# Nanobody design against a Cytophagales heme biosynthesis enzyme

The target is an enzyme of heme biosynthesis from Cytophagales, and the sequence used may cover just one domain.

Target sequence: MANLNRISQLLDYINEDPDDPFNFYALAIEYQQQDKNRAKEYFELLLERFPLYLPTYFHAAVCFIEWQEFAKAGQIYKKGITLAQQQGNQHAERELRNAYLNFQLEYED

The site is mostly helical, with nonpolar and aromatic side chains lying among charged ones. The binder is a nanobody (VHH), numbered sequentially along its chain and not by an antibody scheme.

Starting binder: QVQLVESGGGLVQAEGSLRLSCLVSGDVFRIVFMGWYRQAPGKQREFVARILNAGSTSYADSVRGRFTISKDNSKKTLYLQMGSLQPEDTAVYYCRLEAVYEYWGQGTQVTVSS

Backbone model:
Amino acid sequence: MANLNRISQLLDYINEDPDDPFNFYALAIEYQQQDKNRAKEYFELLLERFPLYLPTYFHAAVCFIEWQEFAKAGQIYKKGITLAQQQGNQHAERELRNAYLNFQLEYED
Amino acid sequence: QVQLVESGGGLVQAEGSLRLSCLVSGDVFRIVFMGWYRQAPGKQREFVARILNAGSTSYADSVRGRFTISKDNSKKTLYLQMGSLQPEDTAVYYCRLEAVYEYWGQGTQVTVSS
């Protein structure tokens, strides 16, 4: 169940600092269990407006898989892997590569 | 309570233009964005355009370059200027306001004839 107090705080933070991707990301995570449609829309917003915010990519790909948008999910994984490489984040790169491999085995021809 | 009322829909020839309006009645706190969505017969509702409270805009690829979203805070009104309309733009267009709750209008029909 989403924490309404935390959602309200995040909405305040977004209105005060609309350029901080963390607040949109935290909000997407809060909705992920309660309202998958709203969560997906926030991940789409993050990918478009904050494409260099690496934490988005793993969760966004999962959302698109849940919506059976497999081509999009694969693209998101590939972009995330490239971004993790560019940022020198070996841990995130490994996590994304493992997730992408599992996705390919399960959902891609 | 809070209500969203769309207007400006109608029948228009291909390559024509329409301007949709969405009036917000009531007070809404902590608005994240407002947006336009559309639903063609037999299809799922799809995103068209979004404007963040701070003014940043986003568009679906199918309408980018042809549609412009804007708002007038003093009139509490959201707009969608639609240009170069094609038959595939035919749909019911819905206004949405995203905050703690999501609010939807009842929709306005846009029909583009060839």

Initially, the binder's CDR1 lies against target L11, D12, E41 and Y42. CDR2 reaches along the target from E41 to R49, and CDR3 meets target L11, R38, E41 and Y42. Framework residues also contribute. All structures are modeled, and every binding outcome is a prediction from those models, not a measurement. Substitutions are always in the binder, and each variant is made from the running best and compared with it.

Variant 1. R50K reduces predicted binding. The CDR2 arginine lies against target E41 and forms a salt bridge with it, whereas lysine only grazes target E41 and L45. Binder F33 also loses contact with E41, and a new hydrogen bond from binder S56 to target R49 does not compensate. Positive charge alone seems insufficient here, and arginine stays.

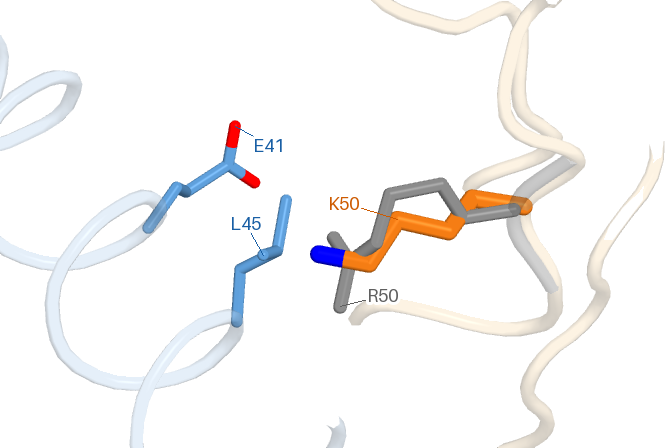
R50K beside target E41 and L45, with the old side chain gray, the new one orange and target residues blue. These views use one predicted model apiece and draw its polar contacts as dashes; the description keeps to bonds found in a majority of the models.

Variant 2. A99S leaves predicted binding essentially unchanged. This CDR3 residue hydrogen-bonds to target R38 through its backbone, which serine does equally well. The added hydroxyl finds no partner on the target, and alanine is retained.

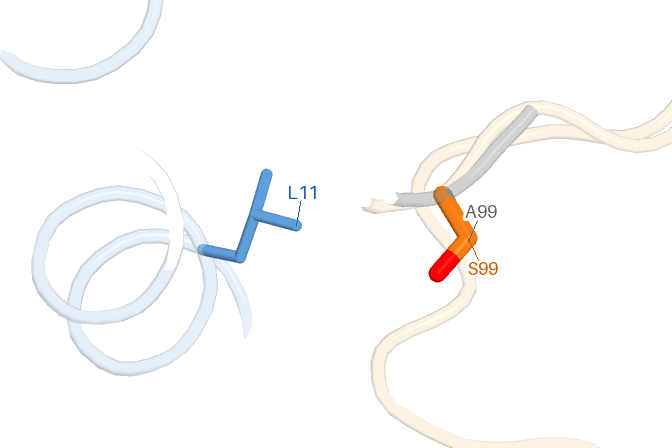
A99S, shown with target L11.

Variant 3. R30N+S56N is about neutral in the calculation. In CDR1, asparagine keeps the contact with target L11 and trades a salt bridge to target D12 for a hydrogen bond. In CDR2, N56 adds a hydrogen bond to its contact with target R49. The effects could be small or could cancel, and the starting design remains the running best.

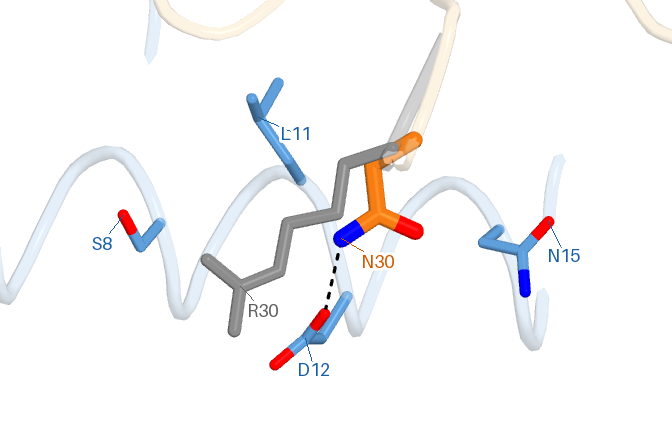
R30N near target S8, L11, D12 and N15.

Variant 4. S58R gives a large predicted loss. The CDR2 serine hydrogen-bonds to target E48, so arginine might seem a natural partner, but the model no longer places the binder reliably. One possibility is crowding, since binder R64 already forms a salt bridge with that glutamate.

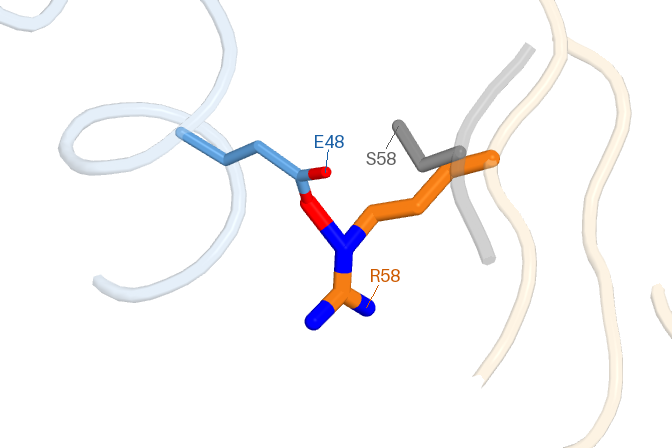
S58R and target E48.

Variant 5. S58K is strongly disfavored by the calculation. The binding orientation is again uncertain, leaving no new contacts to interpret. Together, arginine and lysine suggest that a long, positive side chain is a poor replacement for the short hydroxyl facing target E48. Serine stays.

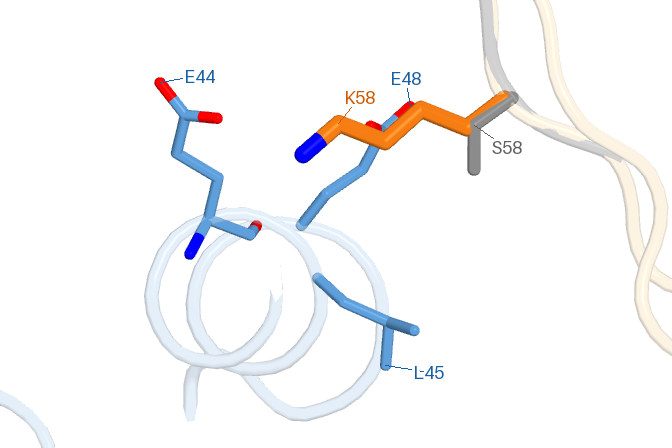
S58K overlaid on the earlier pose, with target E44, L45 and E48.

Variant 6. With V32S+L52I, predicted binding falls sharply. Originally, V32 in CDR1 rests against target Y42, and L52 in CDR2 against target L45 and R49. Serine removes nonpolar surface and isoleucine moves a branch toward the backbone. Either could spoil the fit, but no dependable complex emerges and the two cannot be separated. Neither is kept.

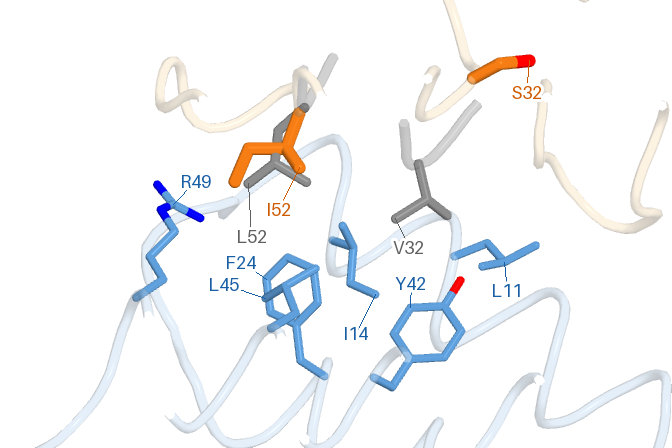
V32S+L52I superimposed on the earlier pose, among target L11, F24, Y42, L45 and R49.

Variant 7. R96K brings a predicted gain. The CDR3 arginine forms a salt bridge with target E41 but also sits close to the positive target R38. Lysine keeps the bridge without that close approach, and binder F33 gains contact with target L45. Reduced repulsion is a plausible reason why the exchange helps here, unlike at binder position 50. This becomes the running best.

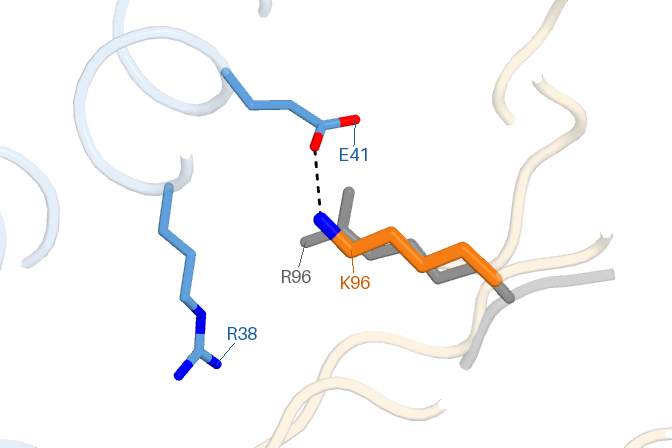
R96K with target R38 and E41.

Variant 8. R30N, now alone, makes little difference to predicted binding. Asparagine still touches target L11, and hydrogen bonds to target D12 and N15 replace the salt bridge. The positive charge appears dispensable, but the running best keeps R30.

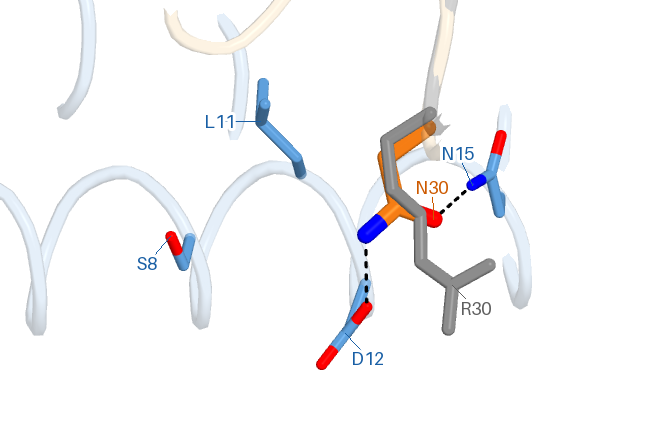
R30N alongside target S8, L11, D12 and N15.

Variant 9. I31V produces no appreciable predicted change. Neither side chain makes a lasting target contact from this CDR1 position, which probably explains why removing a methyl group matters so little. Isoleucine remains.

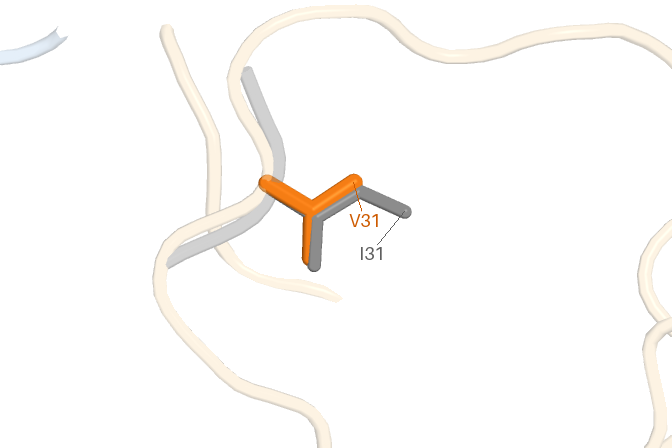
I31V, with no target residue near enough to draw.

Variant 10. R30N+V100L is favored by the calculation. N30 again touches target L11 and hydrogen-bonds to target D12. In CDR3, leucine preserves valine's contact with target L11 and its backbone hydrogen bond to target R38, while also reaching target I7. Because R30N alone is neutral on this background, the gain probably comes from leucine covering more nonpolar surface. Both substitutions enter the running best.

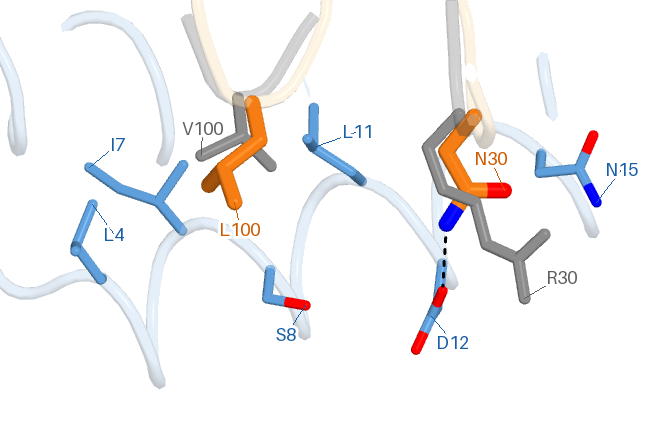
R30N+V100L with target L4, I7, L11, D12 and N15.

Variant 11. Predicted binding is reduced by A99G. Glycine keeps its own backbone hydrogen bond to target R38, but neighboring binder L100 loses its bond to that residue, and binder L52 loses contact with target L45. Since serine is tolerated here, glycine's extra flexibility may be unsettling CDR3. Alanine stays.

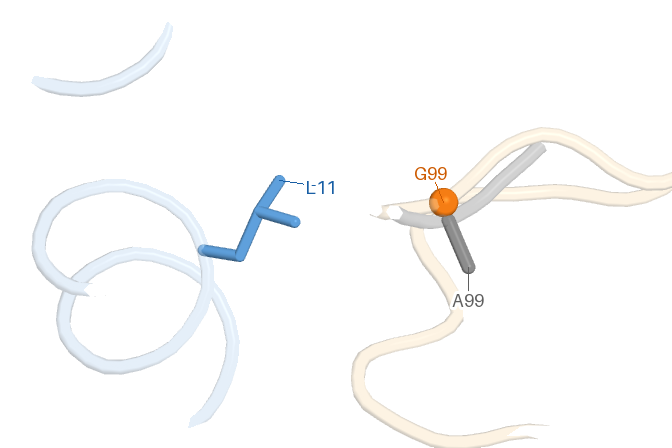
A99G, drawn with target L11.

Variant 12. L52F+A54E results in a predicted loss. In CDR2, phenylalanine touches target L45 and R49 as leucine does. Glutamate lies more fully against target P18 than alanine and forms a salt bridge with target R49, but approaches the negative target D19. Binder V32 and F33 both lose contact with target Y42. Bulk, repulsion or both could be responsible, and the pair is dropped.

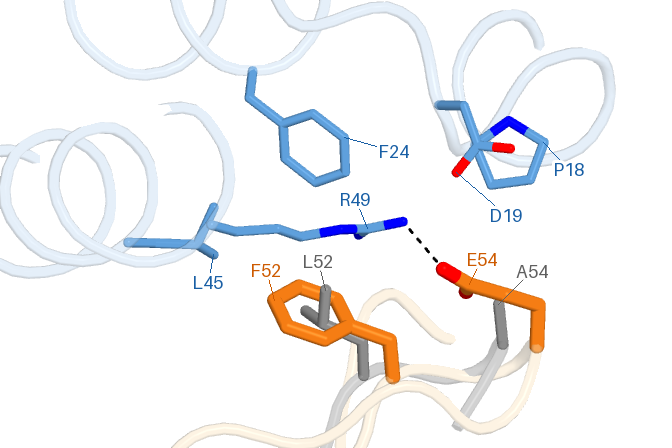
L52F+A54E among target P18, D19, F24, L45 and R49.

Variant 13. For N30W+S58N, the calculation shows a large loss. Beforehand, binder N30 contacts target L11 and D12, and binder S58 lies against target E48. The variant has no trustworthy placement, so contacts cannot explain the result. Both side chains grow, but neither can be singled out, and the running best stands.

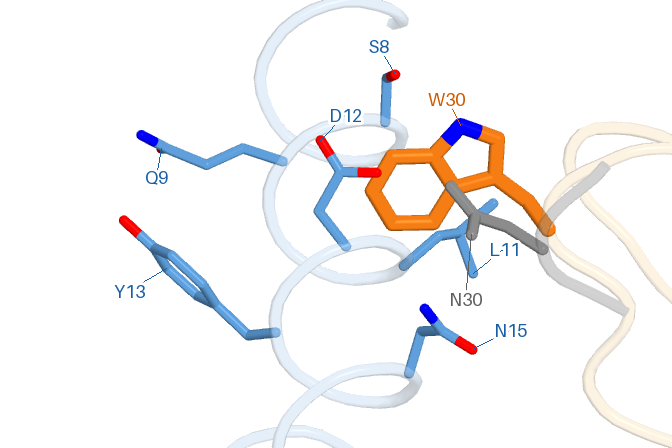
N30W overlaid on the earlier pose, with target S8, L11, D12 and N15.

Variant 14. S56W improves predicted binding. In the running best, this CDR2 serine only brushes target R49, whereas tryptophan lies against both target E48 and R49. Binder S58 also regains its hydrogen bond to E48. The broad ring probably covers the aliphatic parts of these charged side chains, which the smaller asparagine is less able to do. W56 is carried forward.

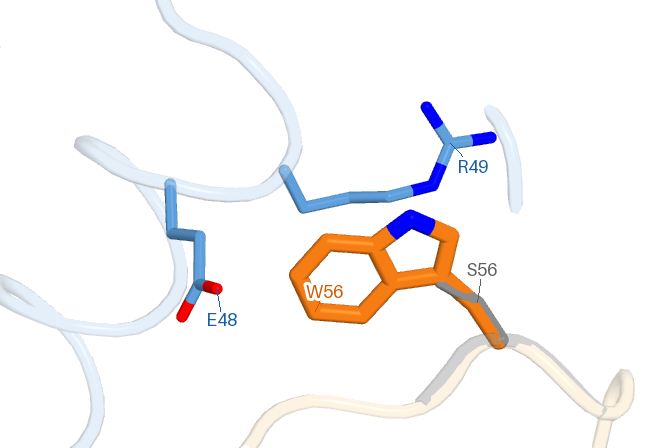
S56W beside target E48 and R49.

Variant 15. V32I+L100T is disfavored by the calculation. Binder position 32 shifts from target F24 and Y42 to target L11 and I14. Threonine at binder position 100 keeps the backbone hydrogen bond to target R38 but loses target I7. Binder N30 gains a hydrogen bond to target N15, yet the lost nonpolar contacts seem to matter more. Their separate costs are unknown, and neither substitution is kept.

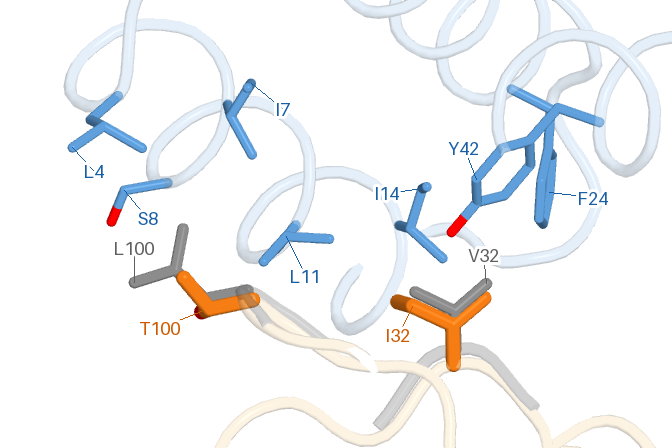
V32I+L100T with target I7, L11, I14, F24 and Y42.

Variant 16. L52N causes a steep predicted loss. Leucine rests against target L45, while asparagine gives up that contact and only skims target R49. Binder A54 also loses contact with target P18. A polar amide is probably a poor match for this nonpolar spot, so leucine stays.

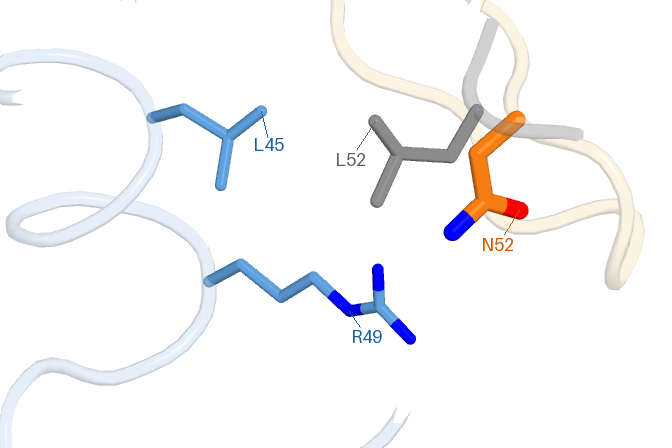
L52N near target L45 and R49.

The best design overall is variant 14, which carries R30N+S56W+R96K+V100L. Its predicted binding is much improved over the start, and its interface is modeled with confidence.

Final binder: QVQLVESGGGLVQAEGSLRLSCLVSGDVFNIVFMGWYRQAPGKQREFVARILNAGWTSYADSVRGRFTISKDNSKKTLYLQMGSLQPEDTAVYYCKLEALYEYWGQGTQVTVSS

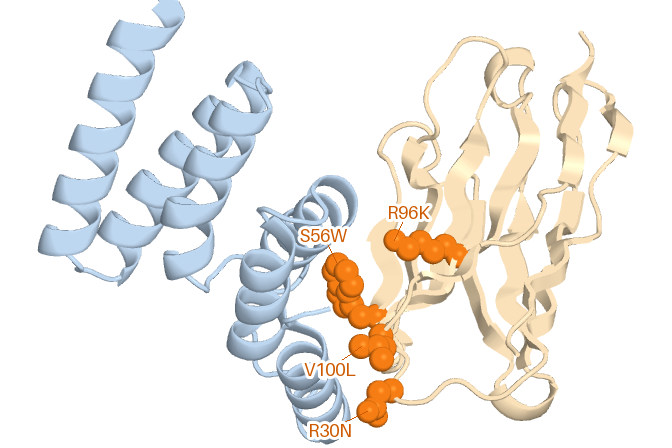
The final complex, with the target pale blue, the binder pale orange and side chains that differ from the start as orange spheres.

The predictions favor a binder that surrounds target E41 with well-placed partners: arginine at binder position 50, lysine at 96 and a hydrogen bond from Y37. Target R38 is held by a salt bridge from binder E98 and by the backbone at positions 99 and 100. Target E48 pairs with binder S58 and R64. Binder F33, Y37, R64 and E98 are never substituted, so their importance rests on contacts alone.

Around these polar anchors, the calculation favors fitted nonpolar contact: leucine at binder position 100 against target I7, leucine at 52 against target L45, and tryptophan at 56 across target E48 and R49. Binder V32 and F33 cover target Y42 and its surroundings, although position 32 is only tested in pairs. Binder position 30 accepts arginine or asparagine, 31 isoleucine or valine, and 99 alanine or serine.

The predictions argue against long, positive side chains at binder position 58, lysine at 50, arginine at 96, glycine at 99 and asparagine at 52. An apparent charge match is not enough on this surface, where the favored substitutions preserve existing anchors while adding contact or easing likely repulsion.